The target was DNA polymerase III subunit theta from Dickeya: MYNIAEKTEDERNKINVDLAASGVAYRERLNIPVIPKDIEEKQPEYLKTYFRERLEHYRQVSKTLPKADSPEYASMRDDVPPSK

The starting binder was a nanobody (VHH): QVQLQESGGGLVQAGGSLRLSCAGSGRTDLIYIMAWFRQAPGKEREFVSSIHTALGITVYRDSVKGRFTIARDNAANAVYLQMNSLKPEDTAVYYCAALLLRSTGYYWGQGTQVTVSS

The two are predicted to dock like this:
């Protein structure tokens, strides 16, 4: 059994990987430049396979958001406000 | 799981403004996207705006871009939708929604009515 401290650290690491993967999928959906391999390389080695698996999960979930290449985003319009 | 509660809806004249709030409770630490959807009578629920909680990147449907602003207050575990230059076409029930890490579906609030009179 994991002690609470070890479980918390591993859980935090996995949450950070999930968050990174969700960010890649979100940028991809919005056609904002991102290189998934560059983000994967920043993850802890033992979690790189987990990153790839979670990225595919978040790619599927992000289909519920507007796609950047839809007709309303086909032109070079400022359809996404700058992030802060 | 999370619970979401919208507030700030009401009746307003065209050209006016409203600010919607969505307060979250529960596992709000897992929320990675906060979003607003709306549904007018007889129509499908439609996306209005979203924000990625870590990236801060926002997106808006075309019809509200430049008029609506989504913002998150991390300290309050809340998201806001500032709605300016309101039009009768914006009349709808507005729903707050959240996507949580490792989950596949939205968690939904109960909705708040926005009515824009001409």
């Amino acid at each position: 059994m994991y002690n609470i401290a070890e479980k918390t650290e591993d859980e935090r690491n996995k949450i950070n990987v999930d968050l990174a993967a969700s960010g890649v999928a979100y940028r991809e959906r919005l056609n904002i430049p991102v290189i998934p391999k560059d983000i994967e390389e920043k993850q802890p080695e033992y979690l790189k396979t987990y990153f790839r698996e979670r990225l595919e999960h978040y790619r599927q979930v992000s289909k519920t958001l507007p796609k950047a290449d839809s007709p309303e985003y086909a032109s070079m319009r400022d359809d996404v406000p700058p992030s802060k | 799981q999370v619970q979401l509660q919208e507030s700030g809806g009401g009746l307003v004249q065209a050209g006016g403004s409203l600010r919607l709030s969505c307060a979250g409770s529960g596992r709000t630490d897992l929320i990675y996207i906060m979003a607003w959807f709306r549904q007018a009578p007889g129509k499908e629920r439609e996306f209005v705006s979203s924000i990625h909680t870590a990236l801060g990147i926002t997106v808006y449907r075309d019809s509200v871009k430049g008029r609506f602003t989504i913002a998150r207050d991390n300290a309050a575990n809340a998201v806001y939708l500032q709605m300016n230059s309101l039009k009768p076409e914006d009349t709808a029930v507005y729903y707050c929604a959240a996507l949580l890490l490792r989950s596949t579906g939205y968690y939904w609030g109960q909705g708040t009515q926005v009515t824009v009179s001409s």

The site was a largely helical surface, with target Tyr26 toward one side and the acidic Glu11 and Asp18 toward the other. The binder's CDR2 loop gathered around target Tyr26, CDR1 lay against target Ile15, Ser22, Tyr26 and Tyr58, and CDR3 reached from the acidic patch to target Val61 and Thr64. All structures and binding outcomes described here were computed, and none was measured. Residues are numbered sequentially along each chain, not by an antibody scheme, and belong to the binder unless identified as the target's.

The first design, p.Gly56Arg + p.Tyr106His, came out behind the starting nanobody in the prediction. Position 56 in CDR2 had no lasting contact as either residue. In CDR3, His106 still rested on target Thr64 but lacked the tyrosine's hydrogen bond to it. The binder also shifted, and Arg102 lost its hydrogen bond to target Tyr50, so missing polar contacts may explain the decline.

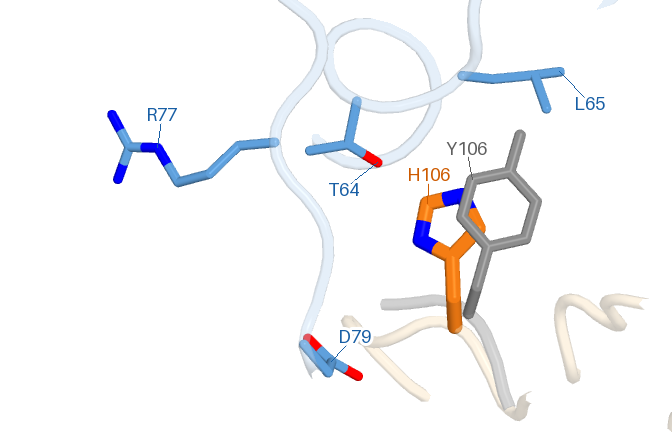
Position 106 in p.Tyr106His is shown near target Thr64 and Leu65, with the old side chain overlaid in gray, the new one in orange and target residues in blue. In every panel, a dashed line is a polar contact in that particular model; the text goes by what most predictions agree on, which may be fewer bonds.

With p.Tyr32Gly + p.Ser103Asn, the prediction fell far behind the start, and the binder could not be placed reliably. Tyr32 in CDR1 had lain against target Ser22 and Tyr58, while the backbone of Ser103 had hydrogen-bonded to target His57. Glycine removed the ring and may have loosened the loop, although its effect was not isolated.

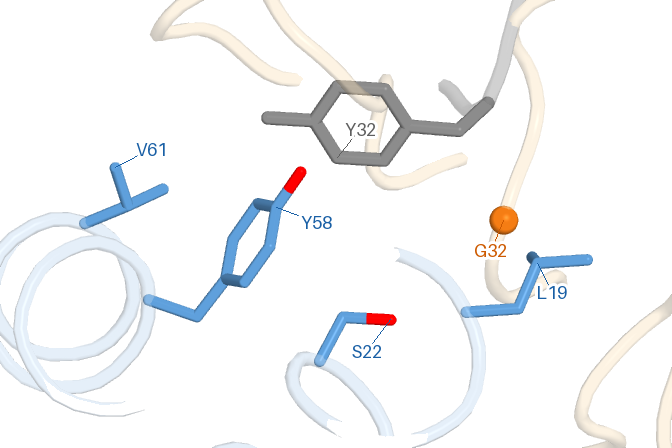
The p.Tyr32Gly substitution is shown beside target Ser22 and Tyr58.

The CDR3 pair p.Leu101Thr + p.Thr104Leu also came out far behind, with no dependable model of the complex. Leu101 had nestled among target Asp18, Leu19 and Tyr58, a space that the shorter, more polar threonine would probably fill poorly. Thr104 had only grazed target His57 and Val61.

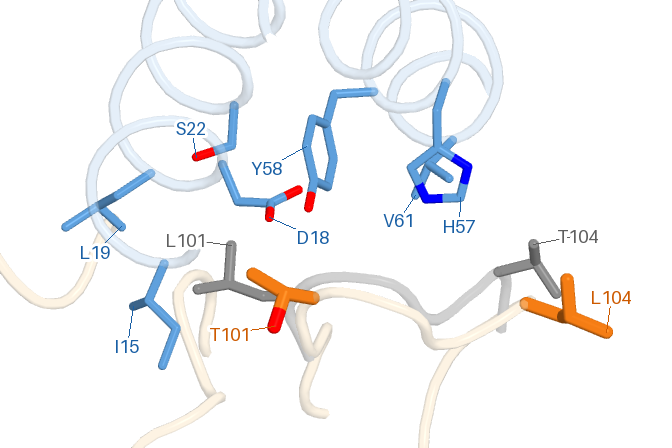
Overlaid on the earlier pose, p.Leu101Thr + p.Thr104Leu appears with target Asp18, Leu19, Tyr58 and Val61.

Combining p.Ala54Ser + p.Arg102Ile put the design behind the start. Ser54 kept the alanine's contact with target Leu19. Arg102, however, had formed salt bridges with target Glu11 and Asp18 and hydrogen bonds with target Tyr50 and Tyr58, whereas isoleucine merely brushed target Arg54. In the shifted pose, framework Phe47 left target Pro66. A new backbone hydrogen bond from Leu101 to target Arg54 and closer packing of Thr104 on target Val61 apparently did not compensate.

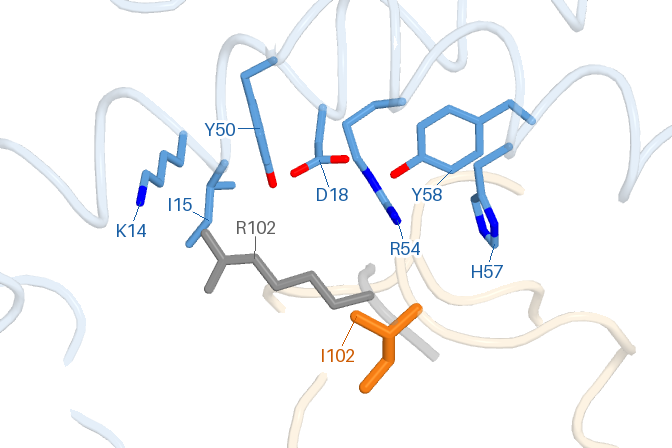
Target Asp18, Tyr50 and Arg54 are drawn around p.Arg102Ile.

The prediction placed p.Tyr32Phe + p.Arg102Leu far behind the start and left its binding mode unresolved. Phenylalanine retained the ring that had met target Ser22 and Tyr58 but dropped the hydroxyl, and leucine offered no charge to the acidic patch. Loss of the salt bridges was a plausible cause, though either substitution could have contributed.

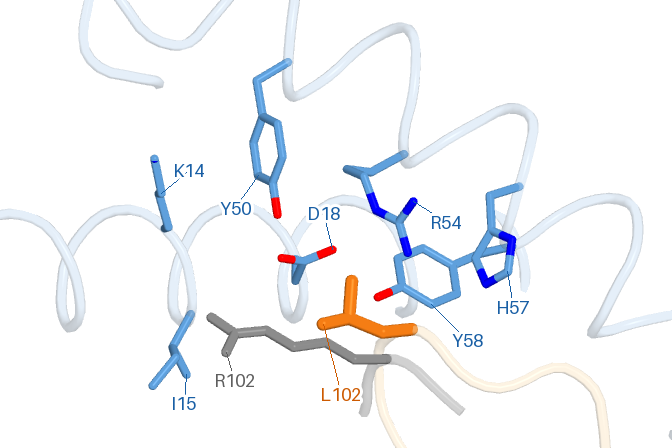
This view shows p.Arg102Leu with target Asp18, Tyr50 and Tyr58.

A design carrying p.Tyr32Leu + p.Leu55Tyr likewise finished far behind. It exchanged the flat ring against target Ser22 and Tyr58 for a branched side chain, and added bulk where Leu55 in CDR2 had met target Gly23 and Arg27. No trustworthy pose emerged to show how either was accommodated.

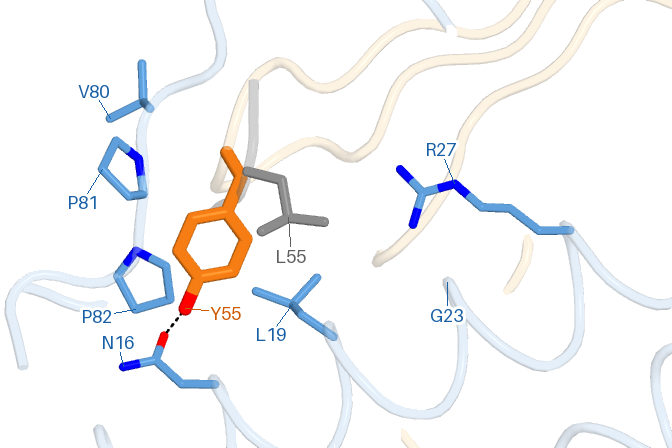
The p.Leu55Tyr substitution appears near target Gly23 and Arg27.

Next, p.Thr58Arg + p.Leu99Asp came out far behind the start, again without a reliable placement. Thr58 in CDR2 had scarcely reached target Tyr26, while Leu99 in CDR3 had leaned on target Val61. A carboxylate beside that hydrophobic side chain would be costly to strip of water, although the long, charged Arg58 may also have interfered.

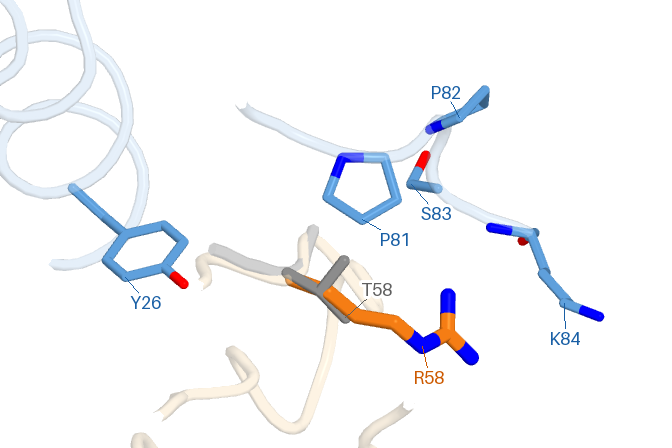
Overlaid on the earlier pose, p.Thr58Arg is shown with target Tyr26 and Pro81 to Lys84.

The pair p.Leu55Tyr + p.Arg102Tyr ended behind the start in the prediction. Tyr55 kept the contacts with target Gly23 and Arg27 and added target Ala20. Tyr102 hydrogen-bonded to target Asp18 and lay against target Arg54, but a neutral ring could not reproduce the salt bridges. The binder moved, and Leu99 parted from target Val61. Together with the earlier replacements of Arg102, this suggested that the patch preferred a positive charge.

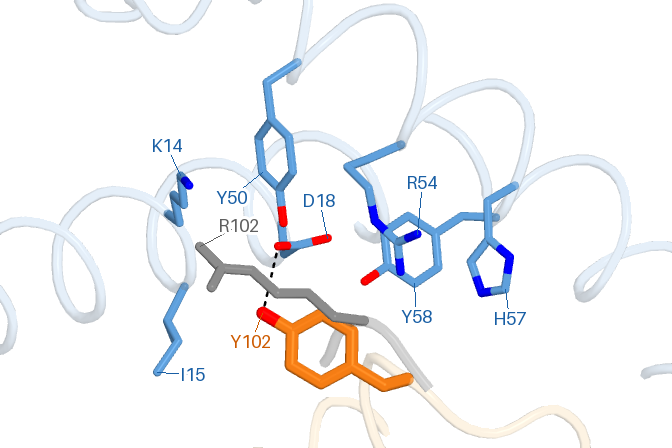
Target Asp18, Tyr50 and Arg54 are shown beside p.Arg102Tyr.

For p.Ser50Phe + p.Tyr106Ser, the predicted result was far behind the start, and the pose was uncertain. Ser50 in CDR2 had hydrogen-bonded to target Tyr26, which a bulky phenylalanine side chain could not do. Serine at 106 lacked the ring and reach with which tyrosine had engaged target Thor64. Either loss could have mattered.

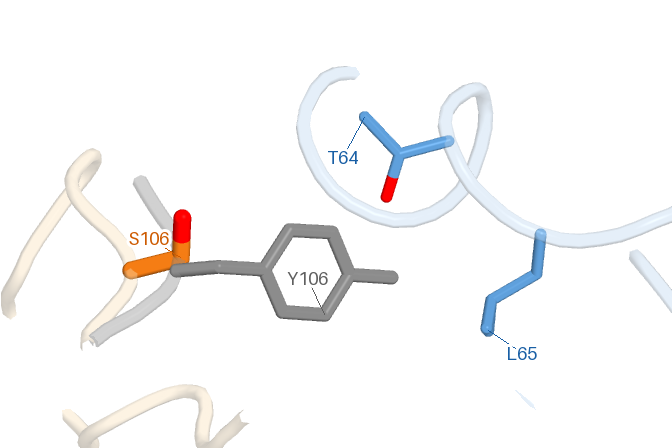
Overlaid on the earlier pose, p.Tyr106Ser appears beside target Thr64 and Leu65.

The design p.Tyr32Trp + p.Ser103Glu came out ahead in the prediction and became the best design so far. The pose adjusted, and Trp32 kept the contacts with target Ser22 and Tyr58 while extending to target Val61. Glu103 preserved the backbone hydrogen bond to target His57, which needed no particular side chain. The larger ring may have covered this surface more fully, but the gain belonged to the pair, and both were carried forward.

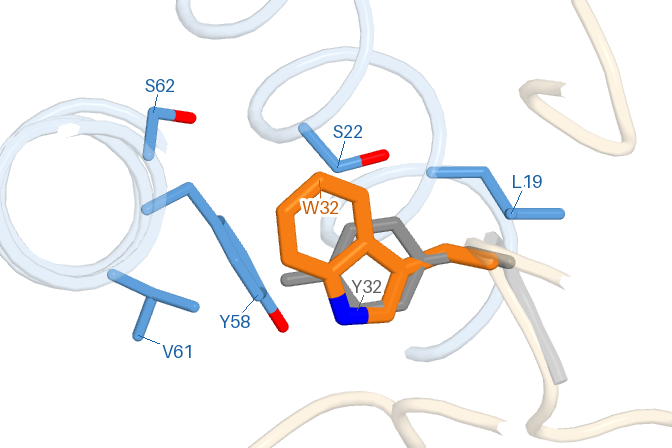
The p.Tyr32Trp substitution is drawn with target Ser22, Tyr58 and Val61.

Added to that design, p.Ile33Tyr + p.Val59His moved the prediction ahead again. Tyr33 in CDR1 stayed against target Tyr26 and also reached target Leu65. His59 in CDR2 kept the contact with target Leu30, added target Pro66 and Lys67, and hydrogen-bonded to the backbone of that lysine. Elsewhere, Ile57 met target Arg27, and Trp32 lost contact with target Val61. The longer, polar rings probably helped by engaging a target loop with an available backbone group. Both were kept in the new best design so far.

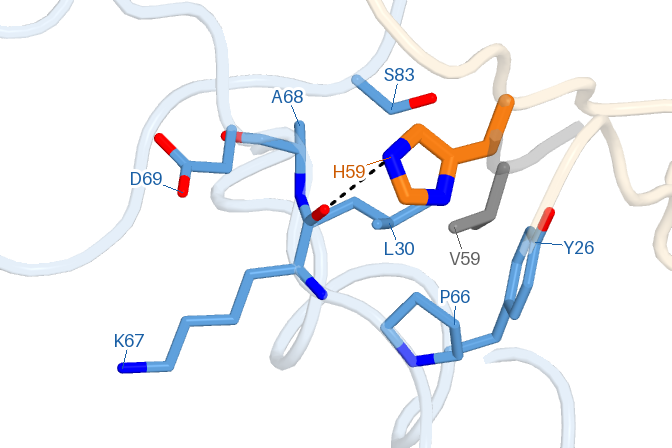
This view shows p.Val59His with target Leu30, Pro66 and Lys67.

On this background, p.Ser50Asn + p.Ile51Val came out about level and was not adopted. Asparagine maintained the hydrogen bond to target Tyr26, suggesting that another small polar residue could serve, and position 51 only skimmed that tyrosine in either form. Trp32 traded its contact with target Tyr26 for one with target Val61.

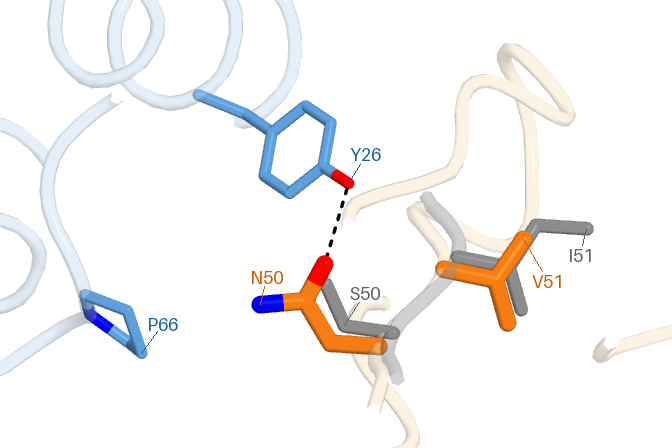
The pair p.Ser50Asn + p.Ile51Val is shown near target Tyr26 and Pro66.

With p.Thr53Val + p.Thr104Ser, the prediction was again roughly even, leaving the best design so far unchanged. Position 53 made no persistent contact before or after. Ser104 only grazed target His57 and Val61, where threonine had rested on the valine, and Leu55 drew away from target Arg27. Those contacts seemed to count for little.

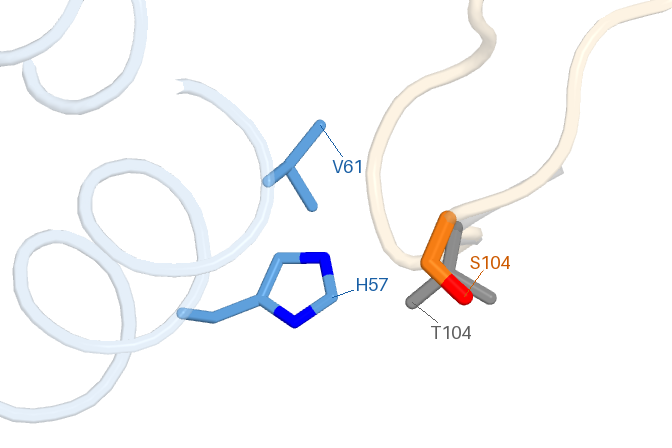
Target His57 and Val61 are drawn beside p.Thr104Ser.

The combination p.Tyr33Asp + p.Thr104Trp fell far behind the best design so far and yielded no credible pose. Aspartate put a charge where a ring had lain against target Tyr26 and Leu65, and tryptophan may have crowded target Val61.

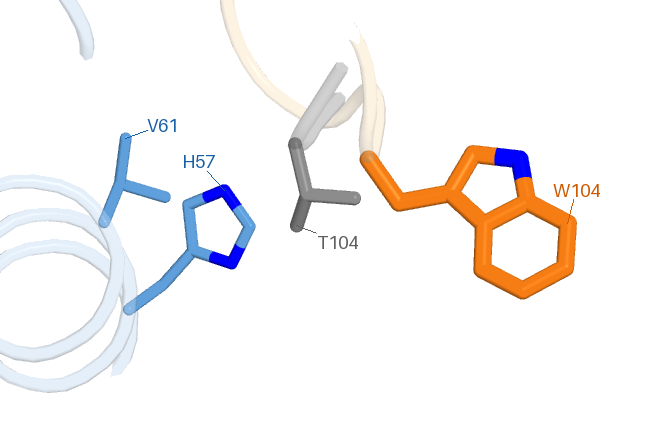
Overlaid on the earlier pose, p.Thr104Trp is shown with target His57 and Val61.

Changing neighbouring CDR3 residues through p.Leu101Asn + p.Arg102Ile left the design far behind, with its placement unresolved. Leu101 had sat among target Ile15, Asp18, Leu19 and Tyr58, next to the salt bridges of Arg102. The pair probably sacrificed hydrophobic fit and charge pairing together.

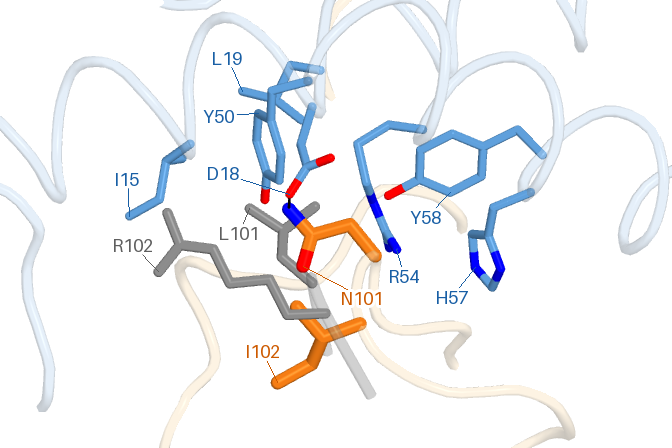
The pair p.Leu101Asn + p.Arg102Ile appears with target Ile15, Asp18, Leu19 and Tyr58.

The prediction put p.Trp32Gln + p.His59Asp far behind the best design so far. Gln32 still met target Ser22 and Tyr58 but no longer target Tyr26, and Asp59 retained only target Leu30, releasing the loop at target Pro66 and Lys67. As the binder shifted, Glu103 lost its backbone hydrogen bond to target His57. The rings had apparently supplied coverage that these smaller polar groups could not.

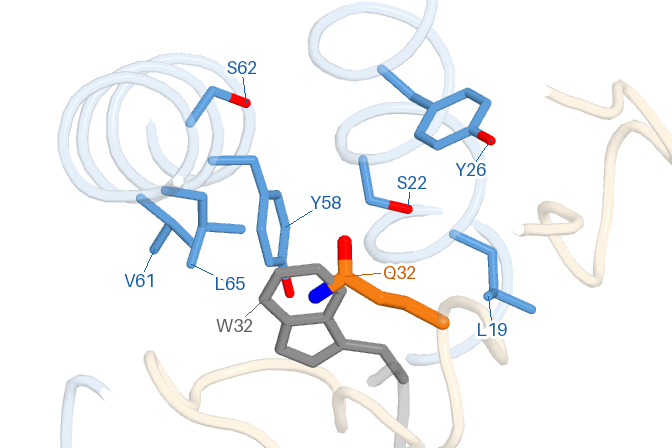
The p.Trp32Gln substitution is shown among target Ser22, Tyr26 and Tyr58.

Introducing p.Ile31Leu + p.Leu99Thr also sent the design far behind. Position 31 in CDR1 only brushed target Leu19 either way, and the light contact of Leu99 with target Val61 and Leu65 narrowed to the latter. The pose changed, with Leu55 leaving target Arg27 and Arg102 settling against target Asp18. These modest differences did not explain so large a drop.

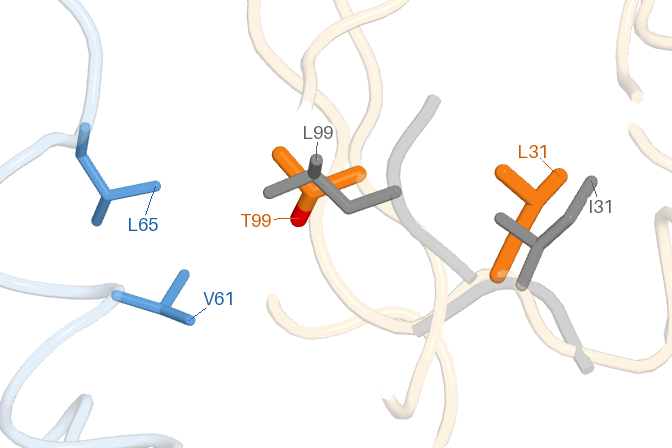
This view shows p.Ile31Leu + p.Leu99Thr with target Val61 and Leu65.

The design p.Tyr33Asp + p.His59Tyr came out far behind, and no reliable complex was obtained. Aspartate again removed the ring beside target Tyr26 and Leu65. Tyrosine at 59, although aromatic, may not have matched the geometry of histidine's hydrogen bond to the backbone of target Lys67.

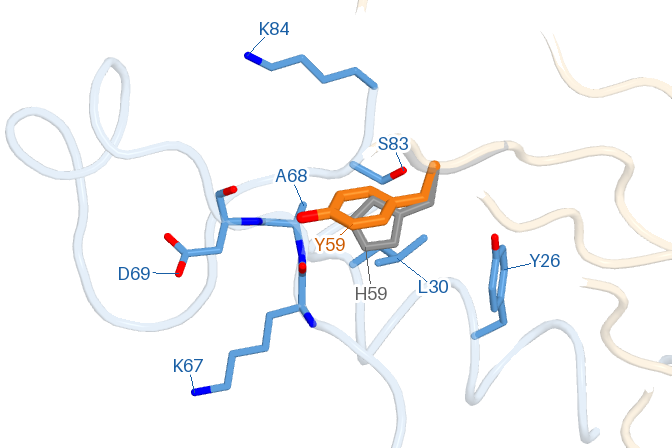
Overlaid on the earlier pose, p.His59Tyr appears near target Leu30 and Lys67.

With p.Tyr33Arg + p.Thr104Ser, the prediction landed far behind the best design so far, without a settled pose. Shortening Thr104 beside target Val61 had been tolerated in another pairing, which pointed to Arg33 as the likelier cause. The surface formed by target Tyr26 and Leu65 seemed to suit neither a positive nor a negative charge.

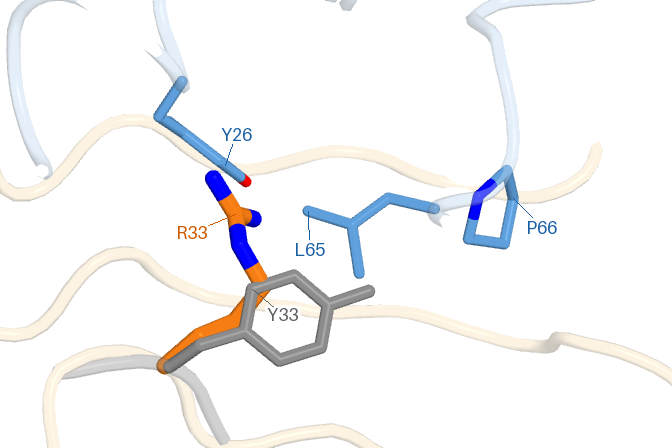
Overlaid on the earlier pose, p.Tyr33Arg is drawn with target Tyr26, Leu65 and Pro66.

The best design overall carried p.Tyr32Trp + p.Ile33Tyr + p.Val59His + p.Ser103Glu. It came out far ahead of the start in the prediction, with a confidently modelled interface.

Its sequence was: QVQLQESGGGLVQAGGSLRLSCAGSGRTDLIWYMAWFRQAPGKEREFVSSIHTALGITHYRDSVKGRFTIARDNAANAVYLQMNSLKPEDTAVYYCAALLLRETGYYWGQGTQVTVSS

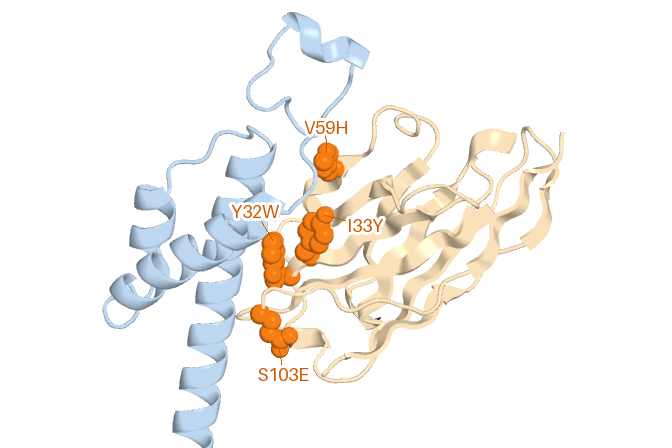
The whole final complex is shown with the target in pale blue, the binder in pale orange and the substituted side chains as orange spheres.

The predictions favored a binder that covered the target's helices with rings and extended onto the adjoining loop. This meant a large aromatic residue at 32 against target Ser22, Tyr26 and Tyr58, tyrosine at 33 between target Tyr26 and Leu65, and histidine at 59 reaching the backbone of target Lys67. In CDR3, they favored hydrophobic Leu101 and positively charged Arg102, the latter facing target Glu11 and Asp18, while Glu103 bonded to target His57 through its backbone. Position 50 accepted serine or asparagine as a partner for target Tyr26. His52 and Ile57 also engaged that tyrosine but were never varied.

The predictions disfavored smaller, nonaromatic residues at 32, charge at 33, aspartate at 59, polar replacements for Leu99 or Leu101, and loss of Arg102. Designs with bulky residues at 50 or 104, or without Tyr106, also fell behind. Because every substitution was made as part of a pair, these preferences remained inferences about the individual positions.